Q: The target is PhnB protein: MGSHLNPYLGFTGDARQAMEFYRDVFGGELELGTVADFGSPDAPNAEAVMHARLDTTDGYTLMAWDVPAGFPHQPGNNVAVYLGGGDELRGHFERLAVGGTVTMPLDKQAWGDEAGSLVDRFGVNWMVNIPAERP

The starting antibody Fv, with chains H: and L: each numbered sequentially, is: VH: EVTLKESGPALVKPTQTLTLTCTFSGFPPSQKTRNFGWIRQPPGKALEWLANISSSDREDYNPSLKNRLTISKDTSKNQVVLTMTNMDPVDTATYYCARRVFGILNVWGQGTMVTVSS VL: DIQMTQSPSSLSASVGDRVTITCLASEDIDDDLAWYQQKPGKAPKLLIYAADSLQSGVPSRFSGSGSGTDYTLTISSLQPEDFATYYCQQTYDLPLTFGGGTKVEIK

In silico complex, binder last:
């Protein structure tokens, strides 16, 4: 098994809601564990997500957590989660945009591909690219 | 707190189908993940994983058991059910259900011994 | 399938001894390893998860270490109640697999 790379998204209390939303968009299997699930059911932060993993139908992996109190966390906008693929991404783009802001409409670009970008309702930056295909 | 209890027949004849039920209780409201697995242990031998079922009803099975296994969940009855077909004397074992979090079996039932003989 | 090779298969030690049990995975399992204790006639009990994380309520004399393919359970000062069989389990990939067990006997 070689090394791998996937997004690990940090939230401030709504990681479960975000990951359920992404499961609704992408499909697949979501597993998550809270502070309570690992044996601390009476903790003040019992429902905080310690780790969540979504293995999407298309074979991608997204991970997330609720950032612990006092953990240095400074969200930025210089990174986007990039999706490259076929026509199914139009539906994904539209669904991800619900409650969010489209920053570049999904349209044909000068280089021939369709591309667009958005910030979703949880503040995550997405970029979608659908390569031009020949019949 | 979270407790699991296996139930089913102690004696099964060869070729019969075994049905085991795991009844779970005691989940605190903050523990919403309801993932379970079945494990068996022949007398004096090591543990063997049989099947998993997730909160979303994803089922995983040990491929060495050649589709003999079916796992299901009835959340209205707080039960997980394992069915194993075509029982053979080599299937004599203690059968456990367990709560699973990311593959970790953090709560186990007491186990139920199943003997397969004529 | 990921094979888990556990050694030794049995050992005898005196109260107060430091005991180590090793578990070798047939491929890198990225610290996805659990240790269980099973006393005679009882169900297994989780001791360690994620290679080195101690389960709540487990005495601090138990510890886990290792990475990649090589993992170790250590009992720093063996107590009479630690007579049991110990199993490792990889949680990395399906099928989930266990080591063959290590029986610890107190002299």
């Amino acid at each position: 098994m070689g090394s791998h790379l996937n997004p690990y998204l940090g939230f401030t209390g709504d990681a479960r809601q975000a990951m359920e939303f992404y499961r609704d968009v992408f499909g697949g299997e979501l597993e998550l564990g809270t502070v309570a699930d690992f044996g601390s059911p009476d903790a003040p932060n019992a429902e905080a997500v310690m780790h969540a993993r979504l293995d999407t139908t298309d074979g991608y992996t997204l991970m997330a957590w609720d950032v612990p109190a006092g953990f240095p966390h400074q969200p930025g906008n210089n990174v986007a989660v990039y999706l490259g693929g076929g026509d199914e991404l139009r539906g994904h783009f539209e669904r991800l945009a619900v409650g969010g802001t489209v920053t570049m409409p999904l349209d044909k670009q000068a280089w021939g591909d369709e591309a667009g970008s958005l910030v979703d309702r949880f503040g995550v930056n997405w970029m979608v690219n659908i390569p031009a295909e020949r019949p | 707190e979270v407790t699991l209890k296996e139930s089913g027949p102690a004696l099964v004849k060869p070729t019969q189908t075994l049905t085991l039920t795991c009844t779970f209780s005691g989940f605190p409201p903050s523990q919403k993940t309801r993932n379970f697995g079945w494990i068996r242990q022949p007398p004096g031998k090591a543990l063997e994983w049989l099947a998993n079922i997730s909160s979303s009803d994803r089922e995983d099975y040990n491929p060495s058991l050649k589709n003999r296994l079916t796992i299901s969940k009835d959340t209205s009855k707080n039960q997980v059910v394992l069915t194993m077909t075509n029982m053979d004397p080599v299937d004599t074992a203690t059968y456990y259900c367990a709560r699973r979090v990311f593959g970790i079996l953090n709560v186990w039932g007491q186990g139920t011994m199943v003997t397969v003989s004529s | 399938d990921i094979q888990m090779t556990q050694s030794p298969s049995s050992l005898s030690a005196s109260v107060g001894d430091r005991v180590t049990i090793t578990c070798l995975a047939s491929e890198d399992i990225d610290d996805d390893l659990a240790w269980y204790q099973q006393k005679p006639g009882k169900a297994p009990k989780l001791l360690i998860y994620a290679a080195d994380s101690l389960q709540s309520g487990v005495p601090s004399r138990f510890s886990g270490s290792g990475s990649g393919t090589d993992y170790t359970l250590t009992i720093s000062s063996l107590q009479p109640e630690d007579f049991a069989t110990y199993y490792c389990q990889q949680t990395y990939d399906l099928p989930l697999t266990f080591g063959g067990g290590t029986k610890v006997e107190i002299k």

A: All structures and binding outcomes here are computed predictions, not measurements.

Q: Is binding predicted to be better with valine in place of H:Thr33 and lysine in place of H:Asn35, or not?

A: Not. It's predicted to be worse. In CDR-H1, H:Thr33 grazes the target's Leu32 and H:Asn35 hydrogen-bonds to its Glu31. The variant has no reliable pose, so contacts can't explain the decline.

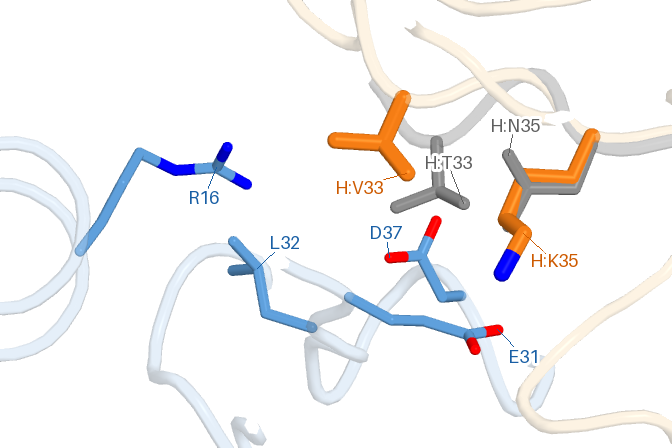
Valine at H:33 and lysine at H:35, overlaid on the earlier pose near target Glu31 and Leu32, with old side chains gray, new ones orange and target residues blue. Each close-up shows one of several predicted models, with close polar atoms joined by dashes; some don't hold up in repeat predictions, and the text doesn't count them.

Q: Tell me what tyrosine in place of H:Phe102 does to predicted affinity.

A: Lowers it. This CDR-H3 phenylalanine nestles against target Glu31, Leu32, Phe38 and His51, with a backbone hydrogen bond to Glu31. The tyrosine variant can't be placed confidently; perhaps the site accommodates an extra hydroxyl poorly.

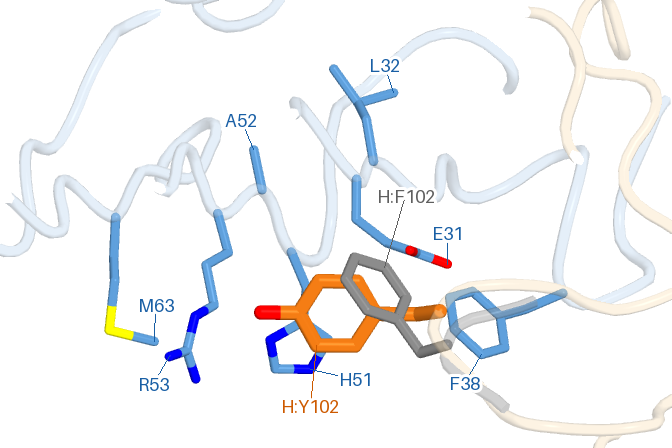
Tyrosine at H:102, with target Glu31, Leu32, Phe38 and His51.

Q: What are tyrosine in place of H:Gln31 and glutamate in place of H:Lys32 likely to do to binding?

A: Likely almost nothing. The tyrosine keeps glutamine's contact with target Asp37 and adds Ala36. The glutamate forms a salt bridge with target Arg16, which lysine only brushed, but sits near the negative Glu20, possibly offsetting that attraction. The start remains the best design so far.

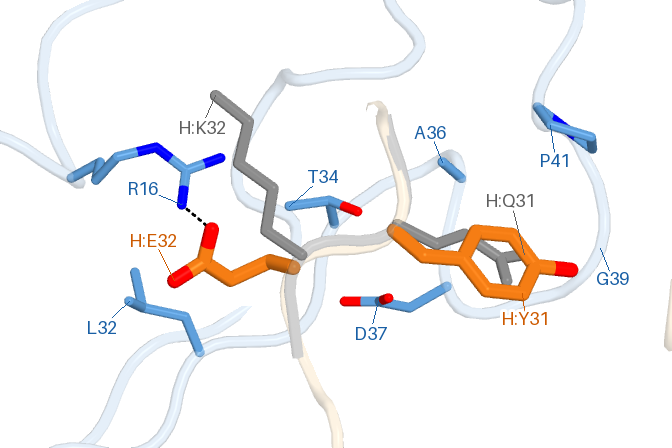
Tyrosine at H:31 and glutamate at H:32, with target Arg16, Ala36 and Asp37.

Q: Evaluate valine in place of H:Ser54 with glutamate in place of H:Phe102: better binder, worse binder, or equivalent?

A: A far worse binder, as modelled, with no dependable pose. Valine lacks the hydroxyl that CDR-H2's serine offers target Glu29, and glutamate replaces an aromatic ring with a negative charge beside target Glu31. Either swap could be responsible.

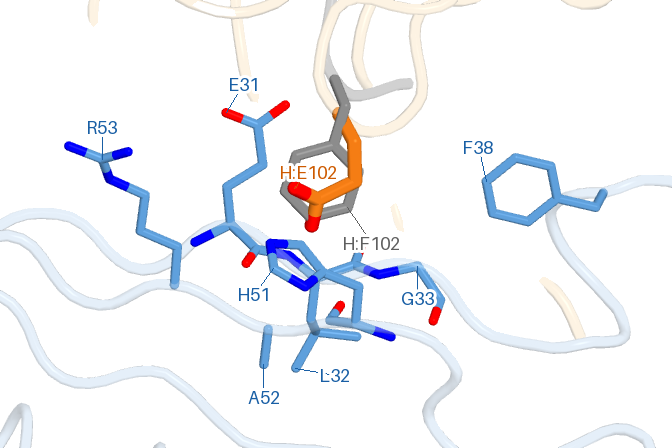
Glutamate at H:102, with target Glu31, Leu32 and His51.

Q: If you tried leucine in place of L:Gln55, what would you anticipate for binding?

A: Essentially no predicted change. This CDR-L2 glutamine hardly reaches target Phe38, while leucine rests against it. Elsewhere, H:Gln31 gains target Arg16 and H:Phe102 gains Ala52 and Arg53, without evident benefit.

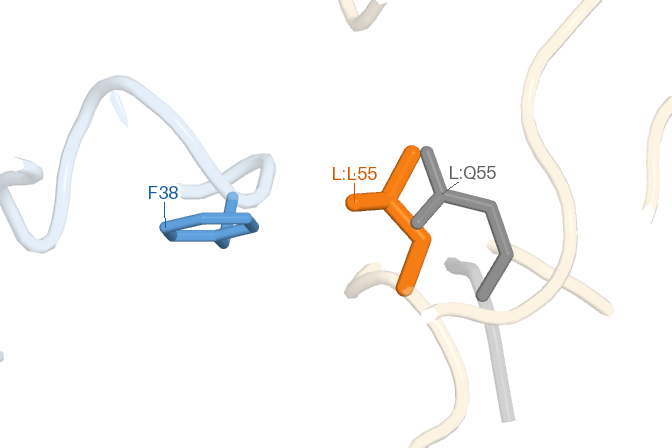
Leucine at L:55, with target Phe38.

Q: Is modelled binding better with asparagine in place of H:Gln31 and valine in place of H:Thr33, or not?

A: Better, yes, in the prediction, and both swaps carry forward. H:31 leaves target Asp37 to hydrogen-bond with Arg16. Valine, threonine's nonpolar lookalike, lies along target strand residues Leu30, Glu31 and Leu32, where threonine merely skimmed Leu32. H:Pro28, H:Ile104 and L:Gln55 also gain contacts. Neither swap can take sole credit.

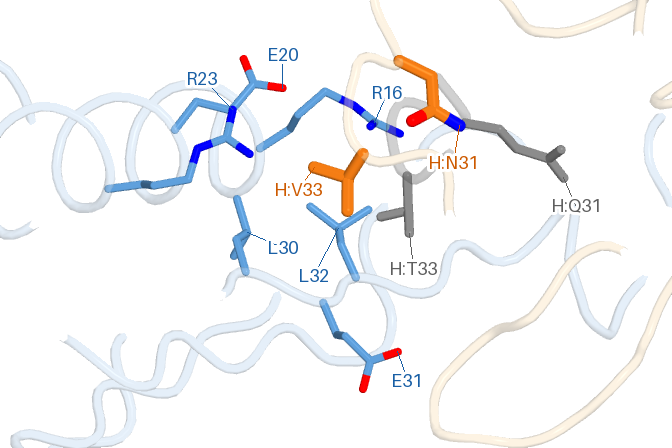
Asparagine at H:31 and valine at H:33 near target Arg16, Leu30 and Leu32, with the old binder overlaid on the new pose.

Q: On that design, tell me what lysine in place of H:Asn35 does to computed affinity.

A: Lowers it. Lysine trades a hydrogen bond to target Glu31 for salt bridges with Glu29 and Glu31. However, H:Arg100 loses its own salt bridge to Glu31, and H:Val33 loses contact there too. The two positive side chains may be competing.

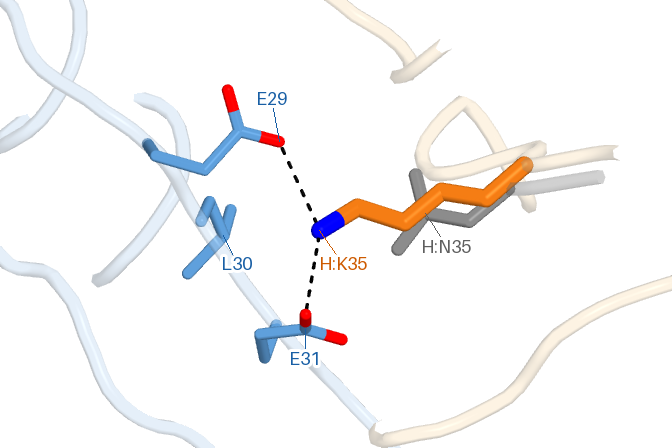
Lysine at H:35, with target Glu29, Leu30 and Glu31.

Q: What's valine in place of H:Arg100 likely to do to binding?

A: Likely enhance it, making this the best design so far. The CDR-H3 arginine's salt bridge with target Glu31 disappears, and valine scarcely reaches that residue. The contacts don't explain the gain, though a salt bridge doesn't always repay the cost of stripping water from its charges.

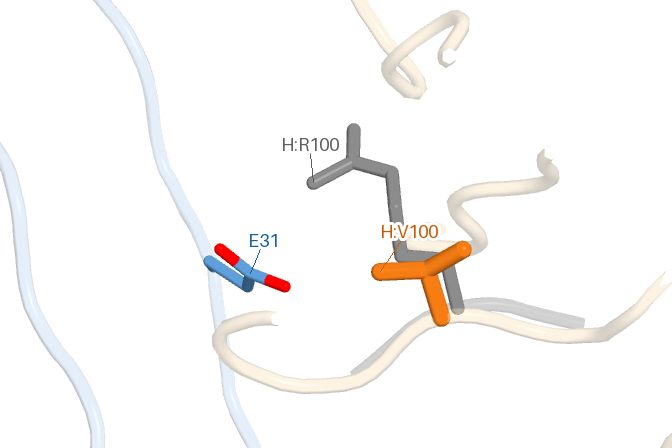
Valine at H:100, with target Glu31.

Q: Evaluate glutamate in place of H:Asn106 with tryptophan in place of L:Asp28: better, worse, or equivalent?

A: A much worse predicted binder. H:Asn106 hydrogen-bonds to the backbone of target Asp37; glutamate instead brings a like charge close to that aspartate. Either residue at L:28 touches target Met1. H:Phe102 also loses target Ala52 and Arg53, and L:Ser56 its backbone bond to Phe38. Repulsion is plausible, but the swaps aren't separated.

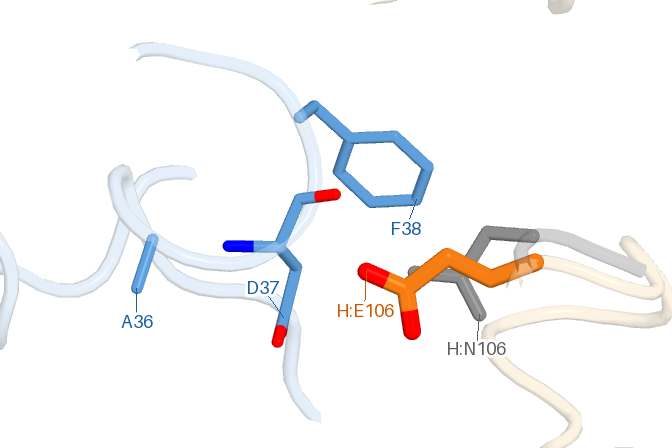
Glutamate at H:106, with target Ala36, Asp37 and Phe38.

Q: If you tried leucine in place of L:Gln55 on the best design so far, what would you anticipate?

A: Essentially unchanged binding, by prediction. Here glutamine both touches target Phe38 and hydrogen-bonds to Asp37's backbone. Leucine keeps only the Phe38 contact, suggesting that bond is dispensable. Glutamine stays.

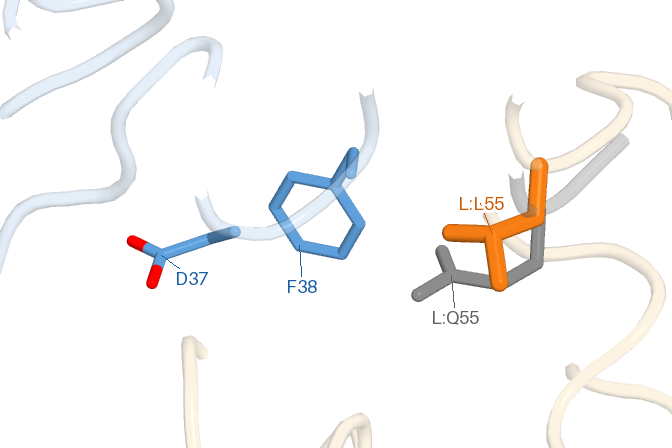
Leucine at L:55, with target Asp37 and Phe38.

Q: Is binding expected to be better with arginine in place of H:Asn35 and serine in place of L:Gln55, or not?

A: Not better; it's predicted to be about the same, so neither is kept. Arginine replaces the hydrogen bond to target Glu31 with salt bridges to Glu29 and Glu31. The short serine loses target Asp37 and most contact with Phe38. A gain and a loss may cancel, or neither may matter much.

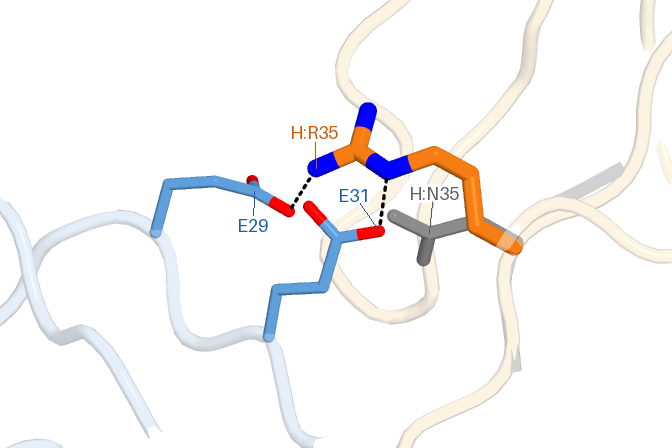
Arginine at H:35, with target Glu29 and Glu31.

Q: Tell me what arginine in place of H:Phe102 does to predicted affinity.

A: Lowers it sharply. Phenylalanine now sits among target Glu31, Leu32, His51, Ala52 and Arg53. No trustworthy pose emerges for arginine, but a flexible, charged side chain presumably substitutes poorly for a hydrophobic ring against these strands.

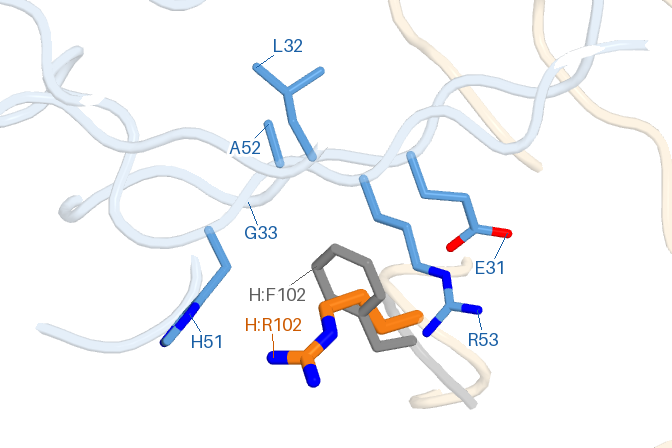
Arginine at H:102, with target Leu32, His51 and Arg53.

Q: What are lysine in place of H:Asn35 and threonine in place of H:Asn106 likely to do to binding?

A: Likely enhance it, and both are kept. Lysine turns the hydrogen bond with target Glu31 into a salt bridge. Threonine gives up the bond to target Asp37's backbone and leans on Phe38. Lysine may be more welcome with H:Arg100 gone, though threonine could equally account for the gain.

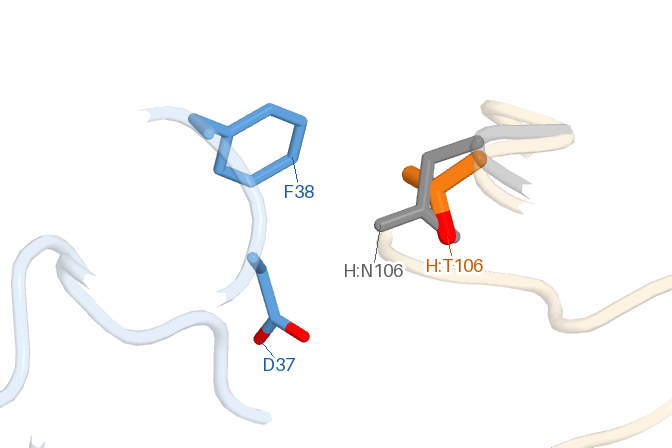
Threonine at H:106, with target Asp37 and Phe38.

Q: Evaluate tyrosine in place of H:Phe102 with tryptophan in place of L:Asp30: better, worse, or equivalent?

A: A far worse binder, as computed. Tyrosine loses target Ala52 but keeps the other contacts and adds hydrogen bonds to Glu31, His51 and Arg53. In CDR-L1, tryptophan loses aspartate's contact with target Met1 and finds no stable partner. Either swap may contribute, although tyrosine alone was already unfavorable.

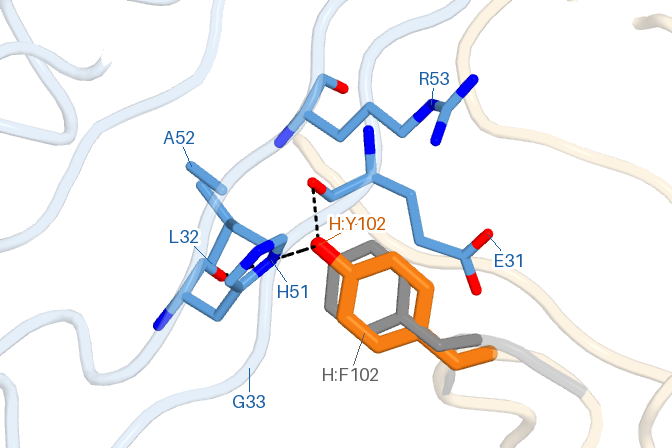
Tyrosine at H:102, with target Glu31, His51 and Arg53.

Q: Which design ranks best overall?

A: The one carrying H:Asn31, H:Val33, H:Lys35, H:Val100 and H:Thr106. It's predicted to bind far better than the start, with moderate confidence in the interface. Its sequence is: VH: EVTLKESGPALVKPTQTLTLTCTFSGFPPSNKVRKFGWIRQPPGKALEWLANISSSDREDYNPSLKNRLTISKDTSKNQVVLTMTNMDPVDTATYYCARVVFGILTVWGQGTMVTVSS VL: DIQMTQSPSSLSASVGDRVTITCLASEDIDDDLAWYQQKPGKAPKLLIYAADSLQSGVPSRFSGSGSGTDYTLTISSLQPEDFATYYCQQTYDLPLTFGGGTKVEIK

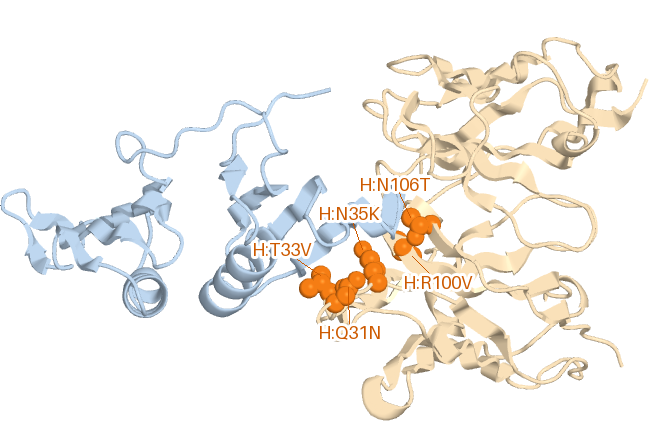
The final complex, with the target pale blue, the binder pale orange and side chains that differ from the start as orange spheres.

Q: What does this target want from a binder?

A: The predictions favor phenylalanine at H:102, against the target strands bearing Leu32 and His51. Along target Glu29 to Leu32, they favor a combination of nonpolar H:Val33, positive H:Lys35 and hydrogen bonds from H:Ser54 and H:Ser56, with valine at H:100 and asparagine at H:31 beside target Arg16. H:Arg99 pairs with target Asp37, while H:Val101, H:Ile104, H:Thr106 and L:Tyr49 surround Phe38 with largely nonpolar surface. L:55 accepts glutamine or leucine.

They disfavor tyrosine or a charge at H:102, lysine at H:35 alongside H:Arg100, and probably an acidic side chain beside target Asp37. Extra salt bridges and hydrogen bonds alone don't reliably improve predicted binding.